Shaping an antibody against BBRPI

How can an antibody grip a surface where greasy side chains sit among charged and polar ones? That is the problem at this site on BBRPI, a protein from Eubacteriales. Its strands offer leucine, isoleucine and methionine beside glutamate and lysine, while a neighboring loop runs from arginine and serine into isoleucine and proline. A binder has to cover the nonpolar patches without stranding the polar groups.

The target sequence is: MNNDNRGTISQQGNIMRIDNALVEEVSAPNRATGYLLVSYAVLKPKGMTSIQLLRLNIGRNTVILNSFGLSMCLCDIRKGMWIDSLFSPIMTRSIPPQSSAFLIVARRELKSSVSVTTDRIAMVDVNNNFLYTGNPNNINSQIRFALSNSTTISDRNGNPVSLRSLRPGQMVRVTHANFQTASIPPQTTAFHVQLL

The starting antibody variable domains are: VH: QVQLVESGAEVKKPGSSVKVSCKASGGIFKYYDYSWVRQAPGRGLEWMGRFSLQFGTANYAQNFPGRVTITADKSTSTVYMELRSLTSDDTAVYYCARSQDIGAFHVWGQGTMVTVSS VL: AIRMTQSPSTLSASVGDRVTITCRASQTIDTKLAWYQQKPGKAPKLLIYDATKVLSGVPSRFSGSGSGTEFTLTISSLQPDDFATYYCQQGYDEDELTFGQGTRLEIK

Modelled complex:
């Protein structure tokens, strides 16, 4: 199945924009000029999504940045990277169409959208690395957060603390994945837990 | 520079079937639709059906009910068309054609002559 | 199925002439119309898509117009290389693509 994280093309005045295009092919005969063949989403009638190709031509005046806003070599862009781009509304009548890029911002991975839940701790399960929020006496009000080795926990002052230090009744803000299992309680992955 | 290269000419007897291949090279295979279009001698063009690589589905023209199967092999970048229960009316050149948008066939194979005779 | 009717079926013209070929759809197809050129023994070649968009590499003497049910292909100044058969094709009905019957353009 196709990845639905690809963005669509929009236009603002004389500038075309795409966020989250996937690099399908790179031509970099030198450090600064060449092209990127990218794929993006087009919304079709009846709610269908089609993946289409665009060739972005890279010239001497094209700005290429990494996700930190630092200058990047075209030669470091690889198939499978994600880009944002600003480009010319003037396109060739070819298939796929071609346009001149003004800006490329390249990233190695597209990260999932995050959600935020603010609630009281219902229970802490240190042995299995779970944090439950909601009413401790009503499982239907609860969410179970799975913690990984990458999950961070901060106290009110921003200092790192462990899962073992958390107690039922404390108010937390959990930054987590935007999907949940169909279980009761629903489960999702926590990225950050902030004591309030 | 995408190229579509079809398999060679075929001579078939009525009642048999034929399977024509179409190998794509020089481009990205997986985001395109591949159609089969035939042309009887001295006649016009007739769309037979397509296979969509990104959806993994085929659609067939109503004039070929149950007689046409179109498939693809991603590992070899090849699309196949099988036409069954041949009659002399099926004598034609069979083209494969690629589109990114439905109905804009920007790349065509060289054509495969299929002759159906007793 | 959407019927596509071309006129004329055969057209005789001289080098330098302005030539117009028409294509009529049995129902609206918005702008989902392509034009192809085919020479004997060769595969068709796409000239125009979306009724008016001339493909890169096609000579500028070719143009397309129309929407709805009526479409035209125009060659502004006919060249020797333009003697061929021309087909229109609708892509509006994604489940049943159809071609016009063709227009043979011959040297006078």
């Amino acid at each position: 199945m196709n990845n639905d994280n690809r963005g669509t093309i929009s236009q603002q005045g004389n500038i075309m924009r795409i966020d989250n295009a996937l690099v399908e092919e790179v031509s970099a005969p030198n450090r600064a000029t060449g092209y990127l063949l990218v794929s993006y989403a087009v919304l079709k009638p009846k709610g269908m999504t089609s993946i289409q190709l665009l060739r972005l031509n890279i010239g001497r005046n094209t700005v290429i940045l990494n996700s930190f806003g630092l200058s990047m070599c075209l030669c470091d862009i690889r198939k499978g990277m994600w880009i944002d781009s600003l480009f010319s509304p003037i396109m060739t009548r070819s298939i796929p169409p071609q346009s001149s890029a003004f800006l490329i911002v390249a990233r190695r991975e597209l990260k999932s959208s995050v959600s935020v839940t603010t609630d009281r701790i219902a229970m802490v399960d240190v042995n299995n690395n779970f944090l439950y929020t909601g009413n401790p006496n009503n499982i239907n009000s609860q969410i179970r957060f799975a913690l990984s080795n990458s999950t961070t926990i901060s106290d009110r002052n921003g200092n790192p603390v462990s899962l073992r230090s958390l107690r039922p009744g404390q108010m937390v803000r959990v930054t987590h994945a935007n999907f949940q299992t169909a279980s009761i309680p629903p489960q999702t992955t926590a990225f950050h837990v902030q004591l309030l | 520079q995408v190229q579509l290269v079809e398999s060679g000419a075929e001579v078939k007897k009525p009642g048999s079937s034929v399977k024509v291949s179409c190998k794509a090279s020089g481009g990205i295979f997986k985001y395109y639709d591949y159609s089969w279009v035939r042309q009887a001698p001295g006649r016009g063009l007739e769309w037979m059906g397509r296979f969509s690589l990104q959806f993994g589905t085929a659609n067939y023209a109503q004039n070929f009910p149950g007689r046409v199967t179109i498939t693809a092999d991603k590992s070899t970048s090849t699309v196949y068309m099988e036409l069954r229960s041949l009659t002399s009316d099926d004598t034609a050149v069979y083209y494969c054609a690629r589109s990114q948008d439905i109905g804009a066939f920007h790349v065509w194979g060289q054509g495969t002559m299929v002759t159906v005779s007793s | 199925a959407i019927r596509m009717t071309q006129s004329p079926s055969t057209l005789s013209a001289s080098v330098g002439d302005r030539v117009t070929i028409t294509c009529r759809a049995s129902q609206t197809i918005d702008t989902k119309l392509a034009w192809y050129q085919q020479k004997p023994g060769k595969a068709p070649k796409l000239l125009i898509y979306d009724a008016t968009k001339v493909l890169s590499g096609v000579p500028s003497r070719f143009s397309g117009s129309g929407s709805g049910t009526e479409f035209t292909l125009t060659i502004s100044s006919l060249q020797p290389d333009d003697f061929a058969t021309y087909y229109c094709q609708q892509g509006y009905d994604e489940d049943e693509l159809t071609f016009g019957q063709g227009t043979r353009l011959e040297i006078k």

Numbering is sequential along each chain, not by an antibody convention. All structures and binding outcomes here are computed; none has been measured. Each variant is built on and compared with the best design so far, called the reference.

What follows from heavy-chain F55R and I102F together? F55, in CDR-H2, rests against target M48, while I102, in CDR-H3, has no steady contact.

Prediction: the pair is advantageous and becomes the reference. R55 only grazes target M48, T49 and S50, F102 grazes target K44, and light-chain L55 loses contact with target I95. Such faint contacts do not explain the gain, and neither substitution can take sole credit.

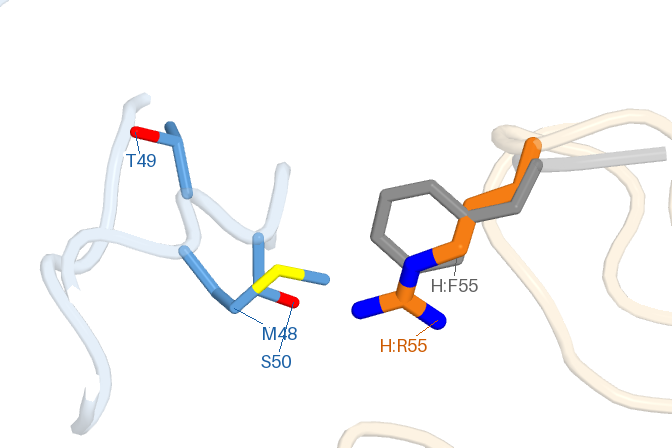
Heavy-chain F55R beside target M48, T49 and S50, with the old side chain gray, the new one orange and target residues blue, as in all close-ups. The close-ups each come from a single predicted structure, whose polar contacts are dashed; the text counts only contacts that most of the models share.

How do heavy-chain Y32T and Q100H fare? Y32, in CDR-H1, lies against target L53, and Q100, in CDR-H3, hydrogen-bonds to target Q52.

Prediction: this variant falls far behind. T32 has no steady contact, H100 trades target Q52 for I95, and the antibody shifts on the target. Threonine may be too short to cover the leucine, though the lost hydrogen bond could matter too.

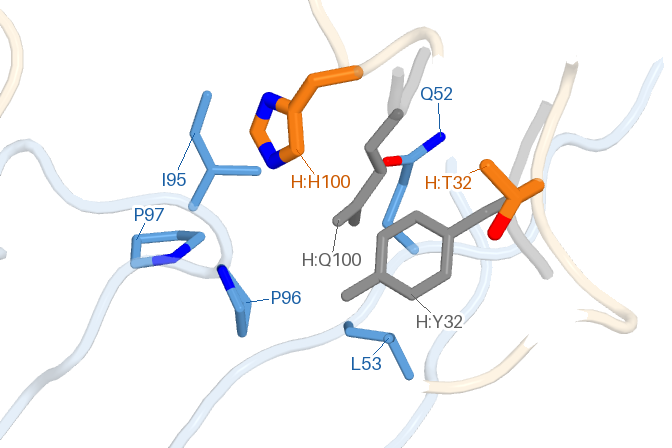
Heavy-chain Q100H and Y32T with target Q52, L53, I95, P96 and P97.

What about heavy-chain Y32V with light-chain L55N? The tyrosine covers target L53, and the leucine, in CDR-L2, brushes target R93 and S94.

Prediction: the combination is severely damaging. No binding arrangement is modelled with confidence, so there are no new contacts to interpret. Shrinking heavy-chain position 32 is again a suspect, but so is making the light-chain leucine polar.

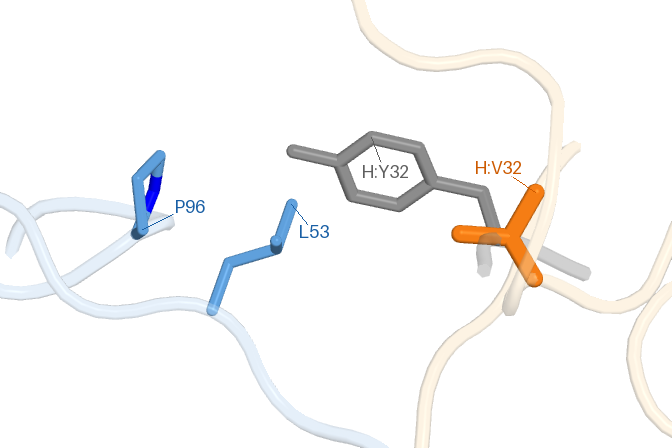
Heavy-chain Y32V with target L53 and P96.

Suppose heavy-chain R55F restores the original phenylalanine, alongside heavy-chain Q100D? R55 lightly touches target M48, T49 and S50, and Q100 bonds to target Q52.

Prediction: the variant comes out behind. F55 settles against target M48 and T49, but D100 only skims Q52 and I95. The shorter aspartate may lack the reach for glutamine's hydrogen bond, although its effect cannot be separated from the reversion.

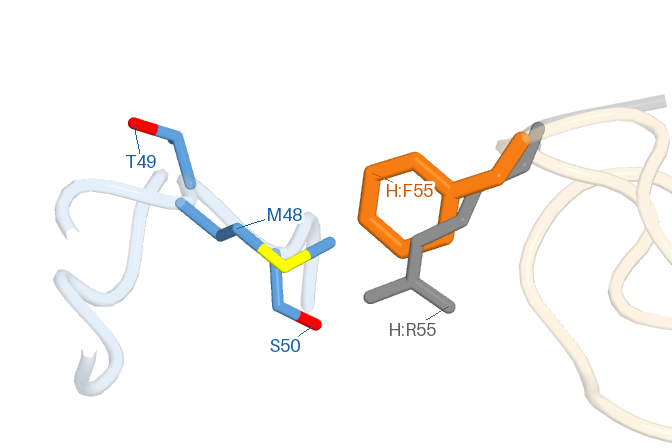
Heavy-chain R55F with target M48, T49 and S50.

Where do heavy-chain F102N and H106Y lead? Both lie in CDR-H3, with F102 just reaching target K44 and H106 leaning on target I95.

Prediction: together they are damaging. N102 has no steady partner, Y106 still meets target I95, and heavy-chain Q100 loses its packing against target Q52. The loop may sit less well, but which substitution is responsible is unclear.

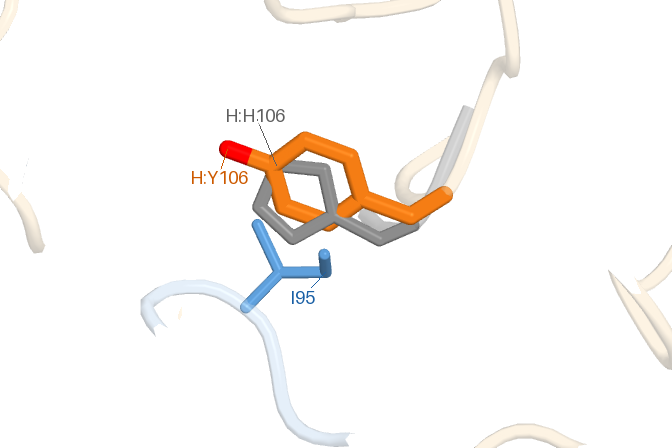
Heavy-chain H106Y with target I95.

How does CDR-L2 respond to light-chain T52R and S56A? T52 grazes target R93. S56 hydrogen-bonds to that residue's backbone through both its own backbone and its hydroxyl.

Prediction: the pair is tolerated, and the reference stays. R52 remains marginal, while A56 keeps the backbone bond and rests on target S94. The hydroxyl appears dispensable here, perhaps because added packing offsets its loss.

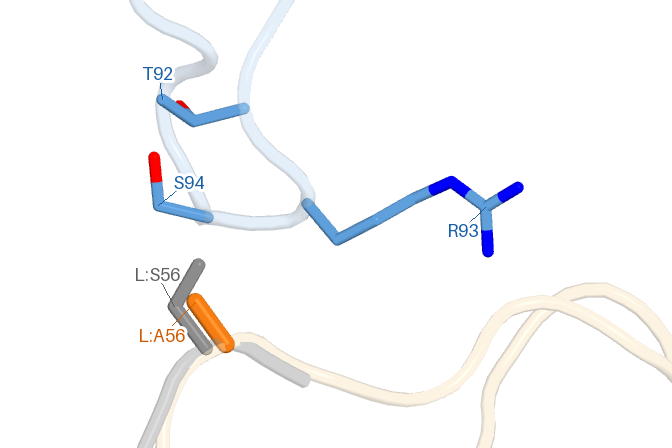
Light-chain S56A with target T92, R93 and S94.

What does heavy-chain Y32W do alone? The tyrosine it replaces sits against target L53.

Prediction: this substitution comes out ahead and is carried forward. W32 keeps target L53 and also reaches I95 and P96, while light-chain L55 regains target I95. The broad indole ring probably bridges the nonpolar surfaces of strand and loop, which fits the poor showing of variants with small residues here.

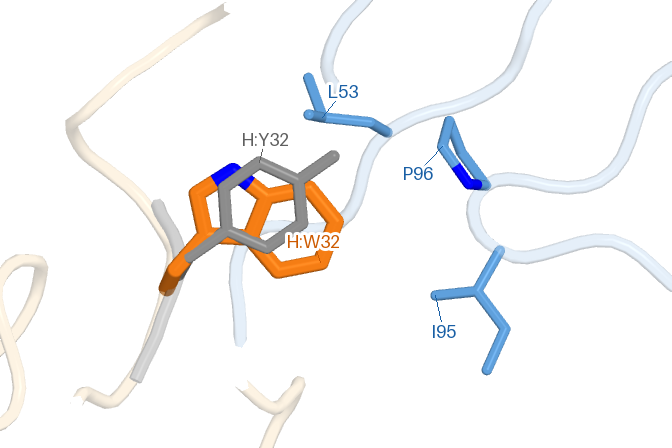
Heavy-chain Y32W with target L53, I95 and P96.

And heavy-chain R55K? In the new reference, the arginine lies on target M48, close to the like charge of target K44.

Prediction: the exchange makes little difference and is not kept. K55 has no steady contact, suggesting that arginine's packing is worth little or is offset by repulsion from the target lysine.

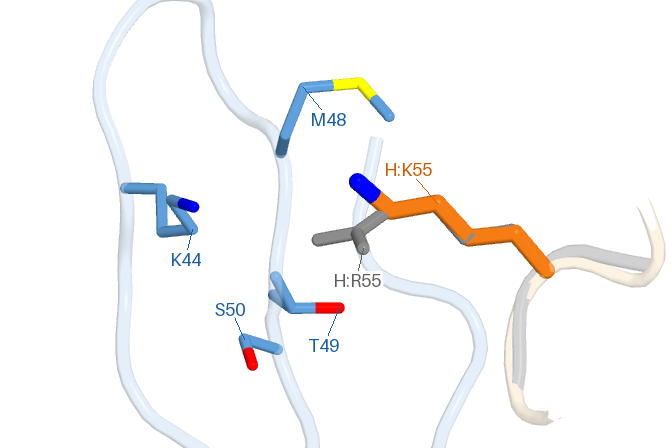
Heavy-chain R55K with target K44, M48, T49 and S50.

What happens when heavy-chain D101E and light-chain S56T each add a carbon? D101, in CDR-H3, hydrogen-bonds to target S50 and Q52, and S56 to the backbone of target R93.

Prediction: the pair is advantageous and becomes the reference. E101 keeps the bond to target S50 but not Q52. T56 preserves serine's bonds and adds contact with target S94. Heavy-chain F102 now packs against target K44, although light-chain E94 loses its salt bridge to that lysine. Closer packing may explain the gain, but neither substitution is tested alone.

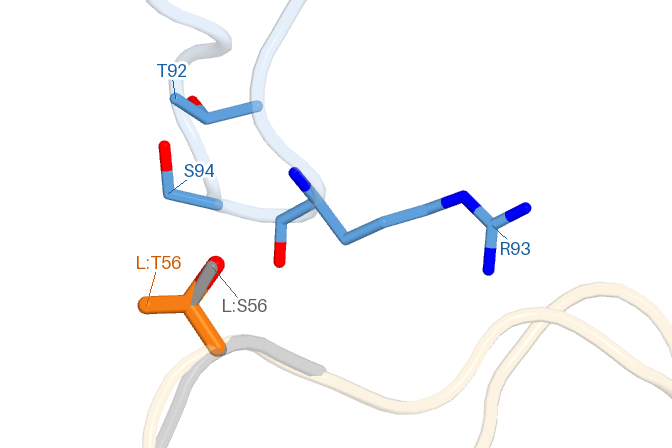
Light-chain S56T with target T92, R93 and S94.

What comes of heavy-chain F102D with F105M? F102 lies against target K44 and M48, whereas F105, also in CDR-H3, has no steady target contact.

Prediction: the variant is about level, leaving the reference unchanged. Neither new residue holds a contact, and heavy-chain Q100 loses its bond to target Q52. Heavy-chain E101, however, forms a salt bridge with target K44, which may compensate.

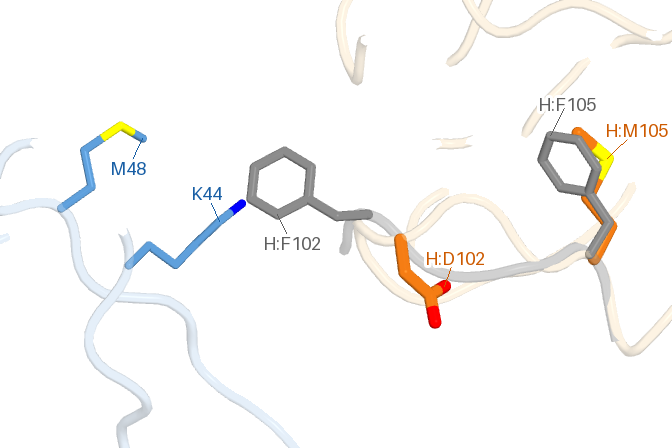
Heavy-chain F102D and F105M with target K44 and M48.

How does heavy-chain F105M behave by itself, replacing a ring that makes no steady contact with the target?

Prediction: it comes out behind. M105 is likewise out of contact, yet heavy-chain Q100 loses its bond to target Q52 and heavy-chain F102 leaves target K44. F105 may therefore support the loop's shape. The comparison also suggests that F102D offsets this cost in the previous variant.

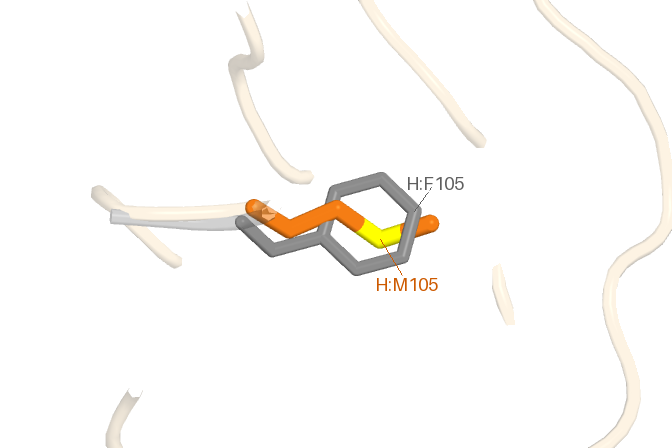
Heavy-chain F105M, with no target residue near enough to be drawn.

What is the effect of heavy-chain Y31M with light-chain Y49W? Y31, in CDR-H1, hydrogen-bonds to target R6 and E24 and also lies against S39, I51 and L53. Y49, in the framework, brushes target R93 and S94.

Prediction: the pair is strongly damaging. M31 retains only target I51 and L53, while W49 packs along target R93, S94 and I95. Methionine cannot replace tyrosine's hydroxyl, making the lost polar contacts a likely cause, though the bulkier tryptophan may contribute.

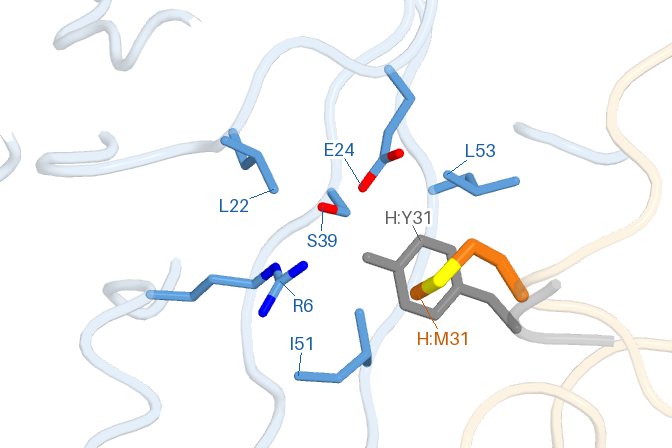
Heavy-chain Y31M with target R6, L22, E24, S39, I51 and L53.

How do heavy-chain E101A and H106F compare with the reference? E101 bonds to target S50, and H106 rests on target I95.

Prediction: they finish far behind. A101 gives up target S50, making only a backbone bond to K44. F106 still touches target I95, but light-chain L55 and T56 lose packing on the target loop. Removing polar groups from CDR-H3 may unsettle both regions; the individual effects are unknown.

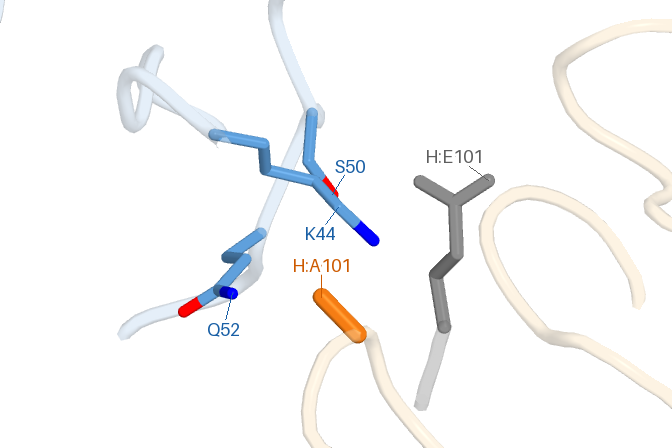
Heavy-chain E101A with target K44, S50 and Q52.

What about light-chain Y49R and T56H? Y49 skims target R93 and S94, while T56 bonds to the R93 backbone and touches S94.

Prediction: this combination is damaging. R49 barely reaches target I95. H56 lies against target R93 and S94 without threonine's hydrogen bonds, although light-chain V54 gains a backbone bond to R93. Histidine may be too bulky for the original geometry, and arginine may be unwelcome near the positive target R93.

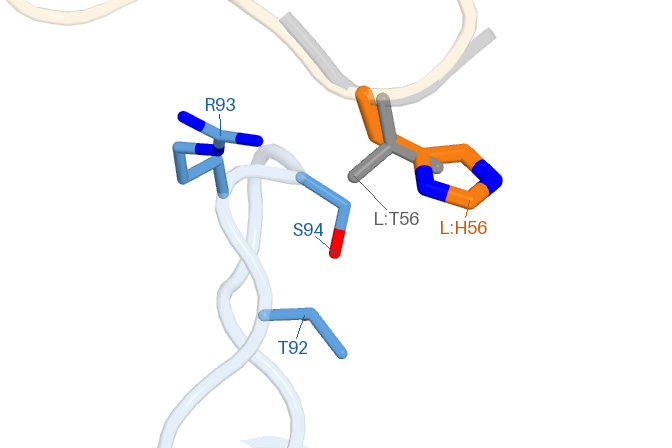
Light-chain T56H with target T92, R93 and S94.

The best design overall carries heavy-chain Y32W, F55R, D101E and I102F with light-chain S56T. It comes out far ahead of the start in the prediction, with a confidently modelled interface.

Its sequence is: VH: QVQLVESGAEVKKPGSSVKVSCKASGGIFKYWDYSWVRQAPGRGLEWMGRFSLQRGTANYAQNFPGRVTITADKSTSTVYMELRSLTSDDTAVYYCARSQEFGAFHVWGQGTMVTVSS VL: AIRMTQSPSTLSASVGDRVTITCRASQTIDTKLAWYQQKPGKAPKLLIYDATKVLTGVPSRFSGSGSGTEFTLTISSLQPDDFATYYCQQGYDEDELTFGQGTRLEIK

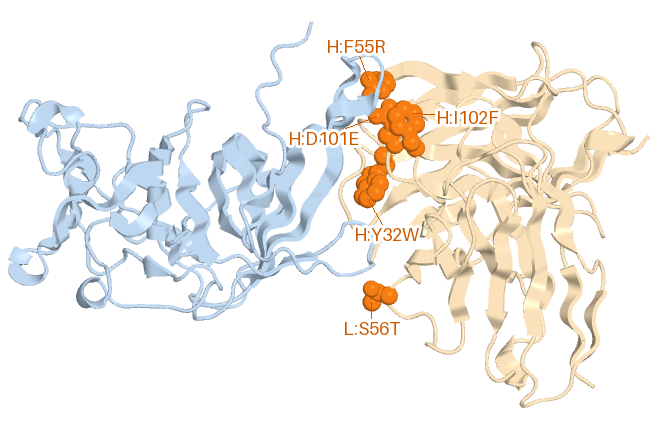
The final complex, with the target pale blue, the antibody pale orange and side chains that differ from the start as orange spheres.

What, then, does this target want? The predictions favor aromatic residues in CDR-H1: tryptophan at heavy-chain 32 to span target L53, I95 and P96, and tyrosine at heavy-chain 31 to combine packing with bonds to target R6 and E24. In CDR-H3, they favor polar side chains that reach target Q52 and S50, namely Q100 and E101, with H106 on target I95 and F105 as a probable support. Heavy-chain positions 55 and 102 appear more flexible. On the light chain, they favor leucine at 55 beside target I95 and a small residue at 56 that keeps the backbone bond to target R93.

The predictions argue against shrinking heavy-chain 32, stripping hydrogen-bonding groups from heavy-chain 31 or 101, enlarging light-chain 56 to histidine, and assuming that a residue out of contact is free to change. Most of these cautions rest on paired substitutions, so they are less certain than the single-substitution predictions for heavy-chain Y32W and F105M.